# A minibinder against a betaproteobacterial SCP domain

A phenylalanine on a loop near the end of the chain is the landmark of this site. Around it lie a tyrosine and two histidines, a short hydrophobic strand, a loop carrying threonines and a lysine, and one face of a helix. The target is an SCP domain-containing protein from Betaproteobacteria bacterium HGW-Betaproteobacteria-16, and the binder is a 78-residue minibinder. All structures and binding outcomes here come from computation, not experiment.

Target sequence: MKLLSNRRTALFSALAASALLTACGGGGGGGDAAPSSPVLGQNGSVDVNTVAMDAGQTCNIARFPQEMLAHINAVRAAGQNCGGTQMAPAGPLTWNSLITQAAAKHSVDMASNNFYSHTGTDGGGVFDRFAAVGYKHNDAGEILLAGTTKVPTAMNSFLGSPSHCTYLMRPDFKEVGAACVSNGASQFKHYLTVNFGG

Starting binder: MKIPEDLSAEKISDNTYAVTWRGNEVVVTSGDGTAEVKSYNEKTKIATVAIKLPNGSEVDFFFALDDDGDIELLAPDP

In silico complex, binder last:
């Protein structure tokens, strides 16, 4: 008889099986001009090393904005094969506080209302959330993950999805923001939103 | 295509299934069917377990291991 079991049993419900949303969010034109390089202090662009985020918007991940940006930029610098499509190395992204506010709103919505979709409870998508925070952009992208607070796990999952991998590698995106919100009462517990702008 | 030898899924009641991986276990609920380890992606380290229902439909669950070896249930791509 074991006094301490090295087995852990967690009960998960398949309630989300009826919330099948296959819509891939993001994409679509925010304008026609190729984006210029971001300028720190304009349009929400910031030096990520100056960023502090509330623990409730980072799933308590230490150095969340720095770790997310470093992992994303490492992926972009290496180039990637996204589901059979070779994506060339892309330039580094700059962290953006307005994009982060849009991402946080969506992660809060998903965690608080126990759903997982690019469409918010107000019917809005990433373009609507960018407009609401005043982020000026030519295009927007959004990738989502729920269920983990480990940045490497999230990156591996994104790289394994051709659509997410493609968004990570798009050369026309110049900026990024992200947030993660936790709710232990929700189905997937942790809701990561990564938004791209260019 | 290699399924890890220490990854398994077994029905434990009419709508309850145990997923065992590296000596840890999680339990999922679904319809009354059969469980199968459908695939393992070695690049992403993500395992897929399918619950196949009698009507021919299936419900997929996605799992990863964290650094401590705990099994995490991941949401499907939206």
């Amino acid at each position: 008889m074991k006094l301490l079991s090295n087995r852990r049993t967690a009960l998960f419900s398949a309630l989300a099986a009826s919330a099948l949303l296959t819509a891939c969010g993001g994409g679509g034109g925010g304008g026609d001009a190729a984006p210029s390089s971001p300028v720190l202090g304009q349009n929400g662009s910031v030096d990520v090393n100056t960023v502090a985020m509330d623990a409730g918007q980072t799933c308590n991940i230490a150095r969340f904005p720095q770790e997310m940006l470093a992992h994303i930029n490492a992926v972009r610098a290496a180039g990637q094969n996204c589901g059979g499509t070779q994506m060339a190395p892309a330039g580094p992204l700059t962290w953006n506080s307005l994009i982060t506010q849009a991402a946080a709103k969506h992660s809060v919505d998903m965690a608080s209302n126990n759903f997982y979709s690019h469409t918010g409870t107000d019917g809005g998508g990433v373009f609507d959330r960018f407009a609401a925070v005043g982020y000026k952009h030519n295009d927007a992208g959004e990738i989502l993950l729920a269920g983990t607070t480990k940045v490497p796990t999230a990156m591996n999952s994104f790289l394994g999805s051709p659509s997410h991998c493609t968004y990570l590698m798009r050369p026309d995106f110049k900026e990024v923001g992200a947030a993660c919100v936790s709710n232990g009462a929700s189905q997937f517990k942790h809701y990561l939103t990564v938004n791209f702008g260019g | 295509m290699k399924i890890p030898e220490d990854l398994s899924a077994e029905k434990i009641s009419d709508n309850t299934y145990a997923v065992t991986w590296r000596g840890n276990e999680v339990v999922v609920t679904s319809g009354d069917g059969t469980a199968e380890v459908k695939s393992y992606n070695e690049k992403t380290k993500i395992a897929t377990v399918a619950i196949k229902l009698p009507n021919g439909s299936e419900v997929d669950f996605f799992f990863a291991l964290d650094d401590d070896g705990d099994i995490e249930l991941l949401a499907p791509d939206p």

In the starting model, the binder's strand 7 and C-terminal tail run past the target's Phe188, Ala146, Thr148 and Tyr116, while its strand 3 pairs with the target's N-terminal segment. Every mutation is in the binder, and each design is compared with its parent, the best design up to that point.

## The tail and strand 6

V59K with A75L is expected to hurt badly. In the parent, Val59 on strand 6 has no lasting target contact, whereas Ala75 in the tail rests against the target's Tyr116, Ala146 and Phe188 and forms a backbone hydrogen bond with Ala146. The variant has no reliable binding pose. Leucine may be too bulky for so close an approach, though the new lysine could also be responsible.

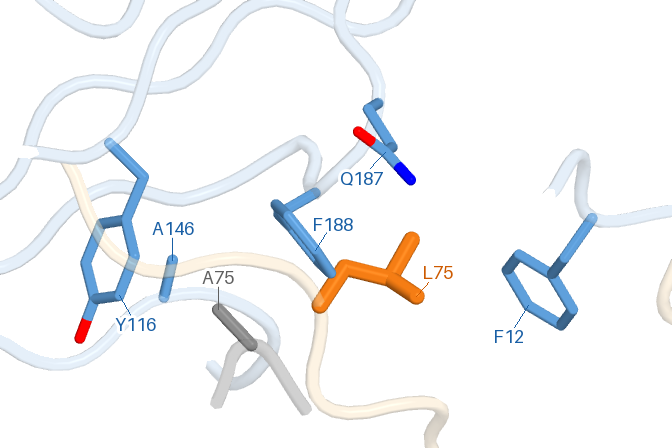
A75L overlaid on the parent's pose near target Tyr116, Ala146 and Phe188, with the old side chain gray, the new one orange and target residues blue. Each close-up shows one of several predicted models, with close polar atoms joined by dashes; some don't hold up in repeat predictions, and the text doesn't count them.

L74D, on its own, is also expected to hurt greatly. The binder's Leu74 lies against the target's Gly147 and Thr148, and with aspartate the model cannot settle on a pose. Glycine leaves a flat surface for a nonpolar side chain to cover, and a carboxylate there would probably give up water without gaining a partner.

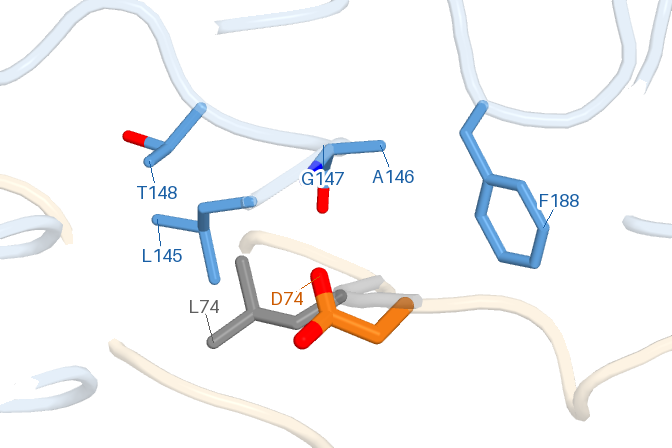
L74D overlaid on the parent's pose beside target Gly147 and Thr148.

K43R with L65F is expected to make little difference, so the parent stays. Loop residue 43 only grazes the target as either lysine or arginine, and on strand 6 phenylalanine loses Leu65's faint contact with target Thr153. The binder's Asp66 and Asp70 gain salt bridges to target Lys150, while its Asp77 stops resting on target His164. These changes may offset each other.

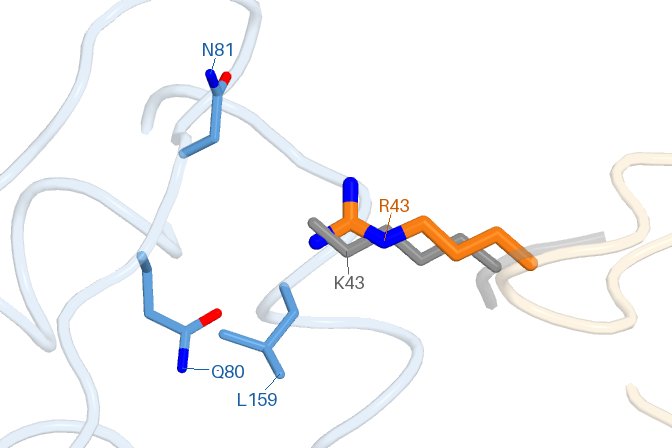
K43R near target Gln80, Asn81 and Leu159.

For L74Y, the expectation is again that it hurts severely. The leucine's contact with target Gly147 and Thr148 gives way to no dependable pose. Tyrosine offers plenty of nonpolar surface, so size and shape probably matter here as well as polarity.

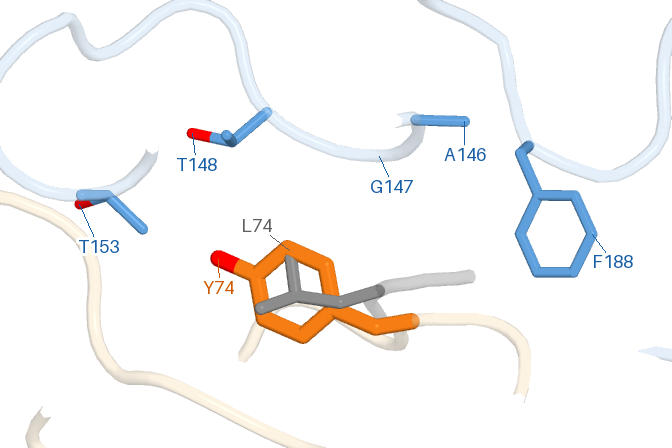
L74Y overlaid on the parent's pose near target Gly147, Thr148 and Thr153.

## The binder's side loops

T44S is expected to help a great deal and becomes the parent. The binder's Thr44 presses on Asn156 and Gly160 of the target helix, while serine, one methyl group smaller, only brushes them and Ser157. Next door, binder Lys43 gains a hydrogen bond to the backbone of target Asn81 and settles against Leu159 and Gly160. Removing the methyl plausibly lets the whole loop sit more comfortably, even though residue 44 itself touches less.

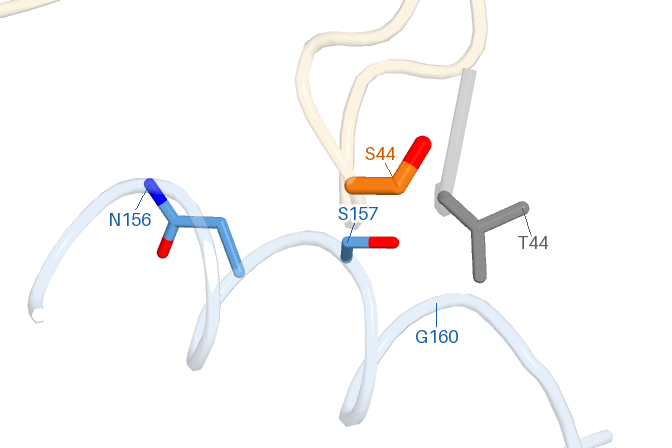
T44S facing target Asn156, Ser157 and Gly160.

G31D is expected to be roughly neutral and is not kept. Neither glycine nor aspartate at this loop position holds a contact with the target, so the added charge apparently finds no partner.

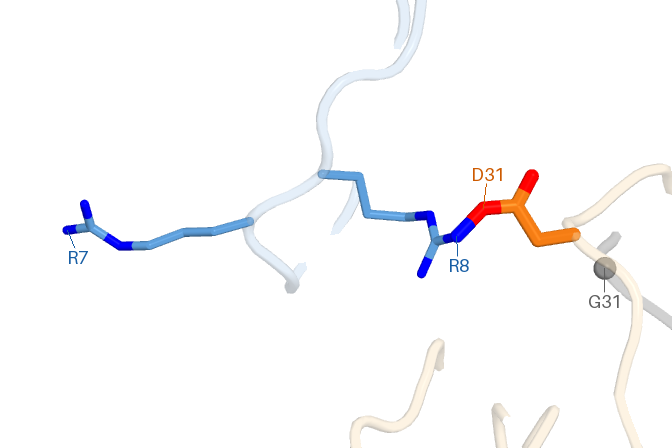
G31D with target Arg7 and Arg8.

## The tail and its surroundings

Together, L74T and P78H are expected to hurt heavily. The parent's Leu74 covers target Gly147 and Thr148, and its terminal Pro78 lies on target Tyr116 and His118. No trustworthy pose remains. Short, polar threonine fits the pattern of poor substitutes at 74, so this design says little about histidine at 78.

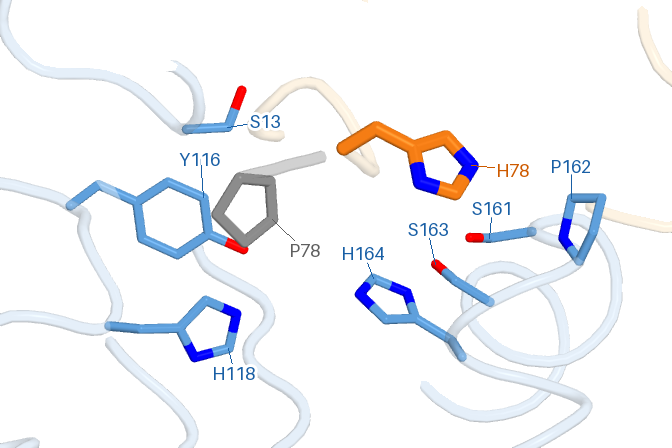
P78H overlaid on the parent's pose near target Tyr116, His118 and His164.

K43R with L74R is likewise expected to hurt a lot. Binder Lys43 now has contacts to lose, with target Asn81, Leu159 and Gly160, and Leu74's patch on Gly147 and Thr148 receives a long, charged side chain. The model finds no convincing pose. Position 74 is the likelier cause, but neither mutation is isolated.

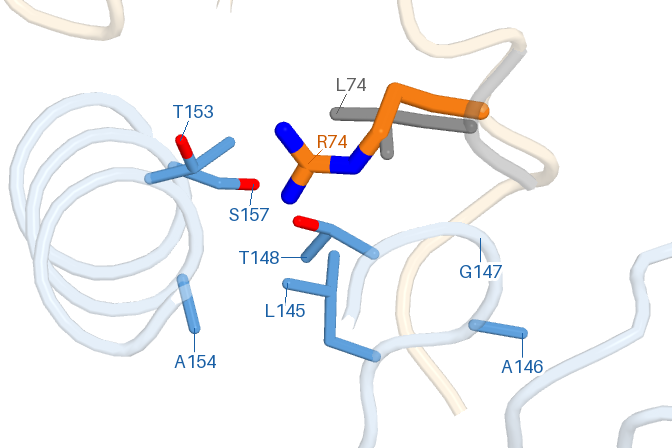
L74R overlaid on the parent's pose near target Gly147, Thr148 and Ser157.

I71F with D77A is expected to hurt markedly. Residue 71 on strand 7 has no stable target contact before or after. In the tail, Asp77 hydrogen-bonds to target Ser161, whereas alanine merely skims His164. Binder Lys43 also leaves target Gly160, although binder Asp70 gains a salt bridge to Lys150. The lost hydrogen bond is a reasonable suspect, but phenylalanine might also disturb the binder's own core.

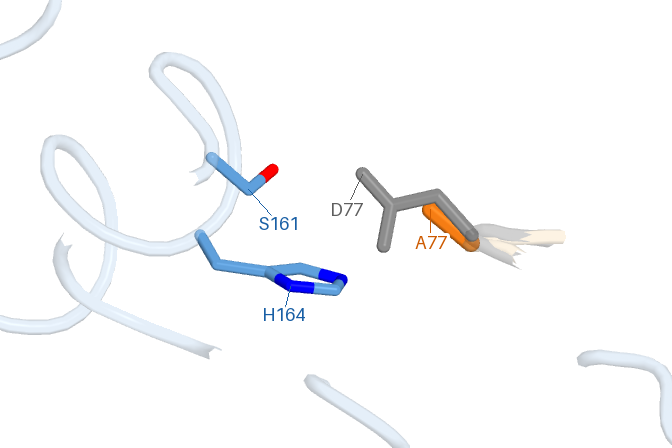
D77A beside target Ser161 and His164.

G31Y with P76A is expected to hurt, though less drastically. Tyrosine at 31 makes no lasting contact, just like glycine. Binder Pro76 lightly touches target Tyr116 and Phe188, and alanine keeps only the touch on Tyr116. So small a contact change explains little, but proline's ring may also help hold the tail in shape.

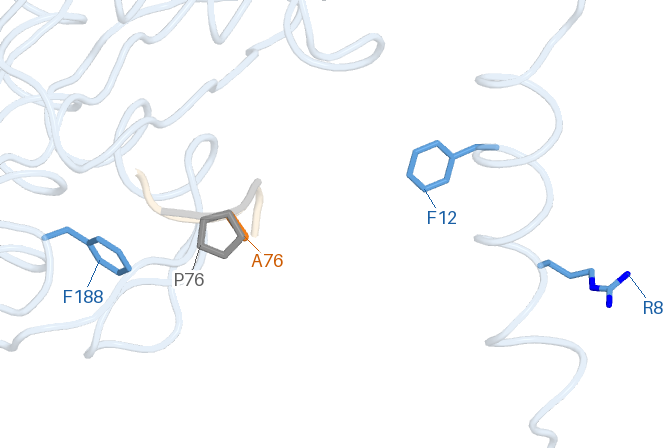
P76A near target Arg8, Phe12 and Phe188.

The strand 6 pair V59Y and A64T is expected to hurt substantially. In the parent, Val59 has no persistent target contact and Ala64 scarcely reaches target Thr153, yet the variant lacks a credible pose. The contacts do not account for this, and the larger side chains may instead strain the binder's fold.

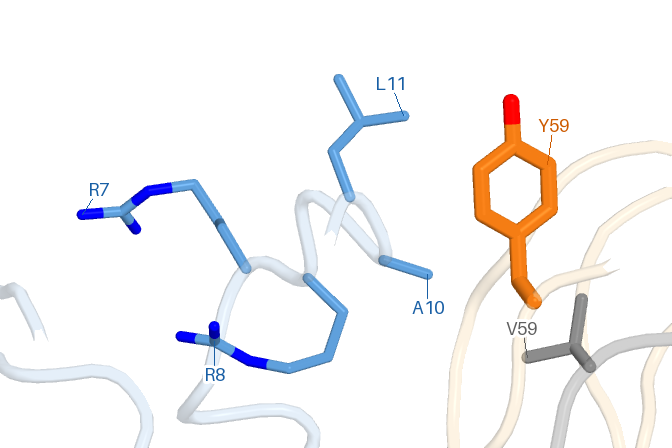
V59Y with target Arg7, Arg8, Ala10 and Leu11.

N41D with P78I is expected to help, and both pass into the new parent. Residue 41 on strand 4 grazes target Gly160 either way. Ile78 keeps the proline's contacts with target Tyr116 and His118, adds Ser117, and hydrogen-bonds to His164 through its backbone. Binder Asp77 gains a hydrogen bond to His164 too. A branched nonpolar side chain suits these rings, and losing proline's constraint may free the terminus, but a contribution from Asp41 cannot be excluded.

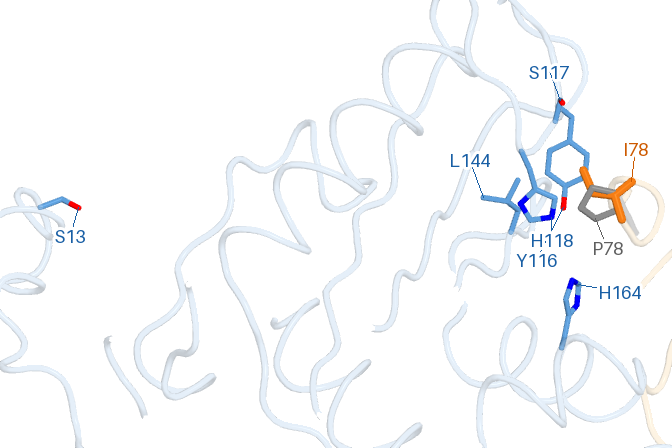
P78I among target Tyr116, Ser117, His118 and His164.

K45F with I78L is expected to hurt. On strand 5, phenylalanine leans more firmly on target Asn156 than lysine does. Leu78 still touches target Tyr116, Ser117 and His118, but the backbone hydrogen bond to His164 disappears. Binder Lys43 also comes off target Leu159 and Gly160, and binder Asp66 loses its salt bridge to Lys150. One improved contact seems not to pay for these losses.

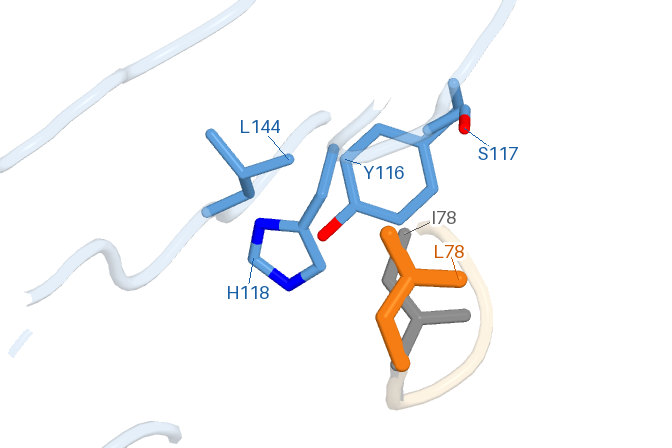
I78L beside target Tyr116, Ser117 and His118.

Combining E72H and A75V is expected to hurt sharply. The parent's Glu72 on strand 7 hydrogen-bonds to target Thr148, and its Ala75 sits against Tyr116, Ala146 and Phe188, with the backbone bond to Ala146. The variant yields no well-defined pose. Both designs that enlarge Ala75 fare this way, which suggests a tight space, though each carries a second mutation.

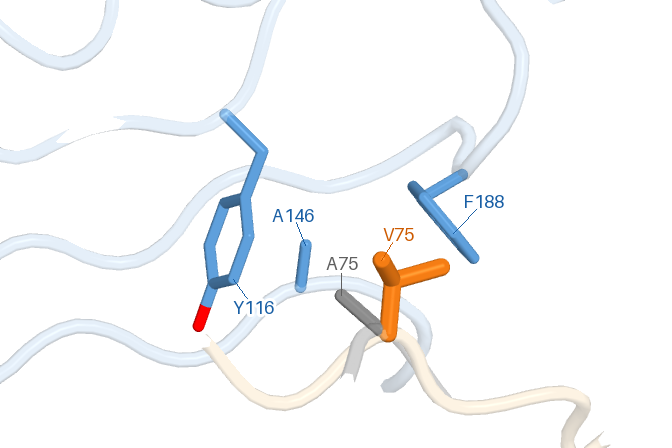
A75V overlaid on the parent's pose among target Tyr116, Ala146 and Phe188.

L74N alone is expected to hurt considerably. Asparagine is near leucine in size and is uncharged, yet the contact with target Gly147 and Thr148 is again replaced by an uncertain pose. Together with the aspartate and tyrosine results, this suggests a need for both nonpolar character and leucine-like dimensions.

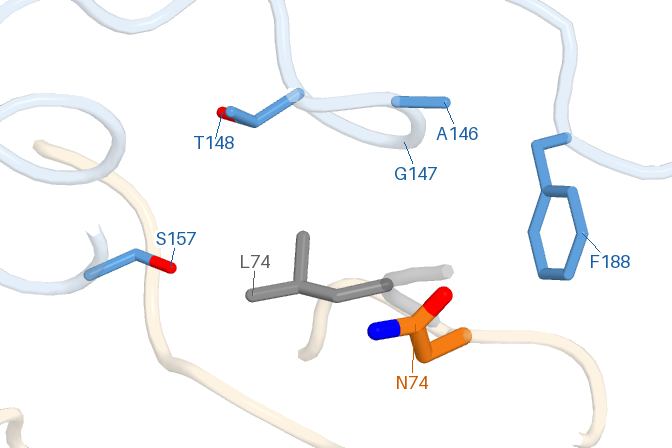
L74N overlaid on the parent's pose near target Ala146, Gly147 and Thr148.

## Strand 7 and the target's lysine loop

W21Y with L73E is expected to help, and this design becomes the parent. Residue 21 on strand 2 has no regular target contact in either form. Glu73 rests on target Phe188 as the leucine does, presumably through its methylene groups. The pose shifts: binder Asp70 takes up a salt bridge to target Lys150 as Asp68 gives one up, and Glu72 now lies against that lysine. The gain may come from this reseating, which either mutation could cause.

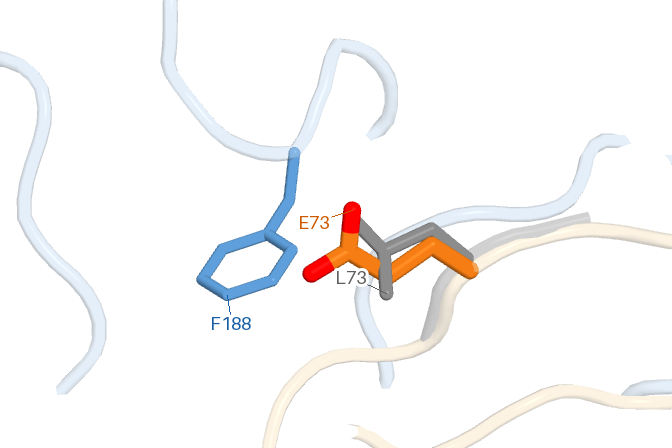
L73E beside target Phe188.

E72A with E73L is expected to hurt badly. Ala72 touches target Leu145 and Thr148 but lacks the glutamate's hydrogen bond to Thr148 and its contact with Lys150. The binder adopts a different pose, in which Leu73 meets target Tyr116 and Phe188 and forms the backbone bond to Ala146 that the parent makes through Ala75. Since earlier parents carry Leu73, losing Glu72 is the more plausible reason for this apparent slip in register.

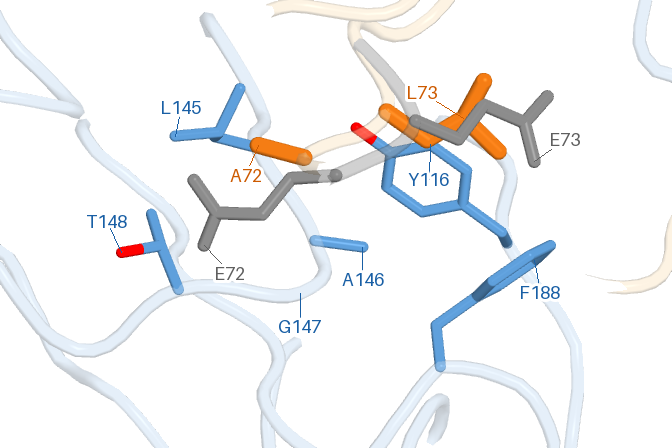
E72A and E73L, with the old binder overlaid on the new pose, near target Tyr116, Ala146, Thr148 and Phe188.

D66E with L74A is expected to hurt by a wide margin. On strand 6, Glu66 trades aspartate's salt bridge to target Lys150 for hydrogen bonds to Thr148 and Thr153, while still touching the lysine. Ala74 no longer covers target Gly147 and Thr148, and only brushes Ala146 and Phe188. The pose shifts, so binder Glu72 leaves Thr148 and Ile46 leaves Ser157. New contacts from binder Ser44 to Gly160 and Asp68 to Lys150 do not appear to compensate. Alanine is probably too short to do leucine's job, though Glu66 may share the blame.

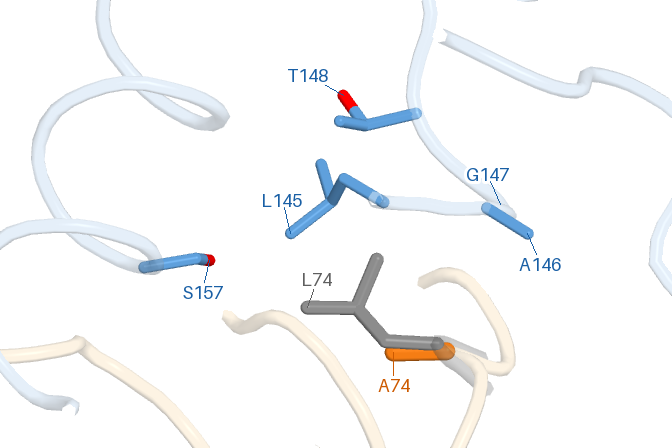
L74A near target Ala146, Gly147 and Thr148.

## What the target wants

The best design overall carries W21Y, N41D, T44S, L73E and P78I. It is predicted to bind far better than the starting design, and its interface is modelled with confidence.

Final binder: MKIPEDLSAEKISDNTYAVTYRGNEVVVTSGDGTAEVKSYDEKSKIATVAIKLPNGSEVDFFFALDDDGDIEELAPDI

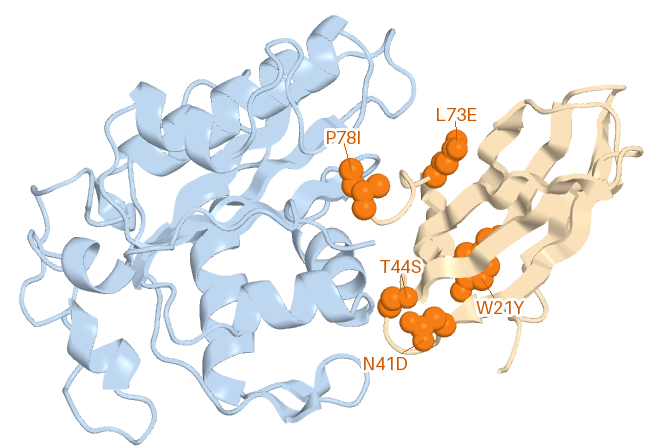
The final complex, with the target pale blue, the binder pale orange and the side chains that differ from the start as orange spheres.

The predictions favor an interface carried by binder residues 72 to 78. The clearest preference is for leucine at 74, over target Gly147 and Thr148. Beside it, they favor a small alanine at 75 against target Tyr116 and Phe188, with its backbone bonded to Ala146. Binder Glu73 and Pro76 also rest on Phe188. At the tip, aspartate at 77 hydrogen-bonds to target Ser161 and His164, and isoleucine at 78 covers Tyr116, Ser117 and His118.

Around target Lys150, the predictions favor acidic side chains: binder Asp66 and Asp70 form salt bridges, while Glu72 lies along the lysine and bonds to Thr148. Against the target helix, they favor serine over threonine at binder position 44, with Ile46 resting on Ser157.

They argue most firmly against charged, polar or aromatic replacements for Leu74. With less certainty, because the evidence comes from paired mutations, they also discourage shrinking Leu74, enlarging Ala75, replacing Pro76, and removing the carboxylates at 72 and 77.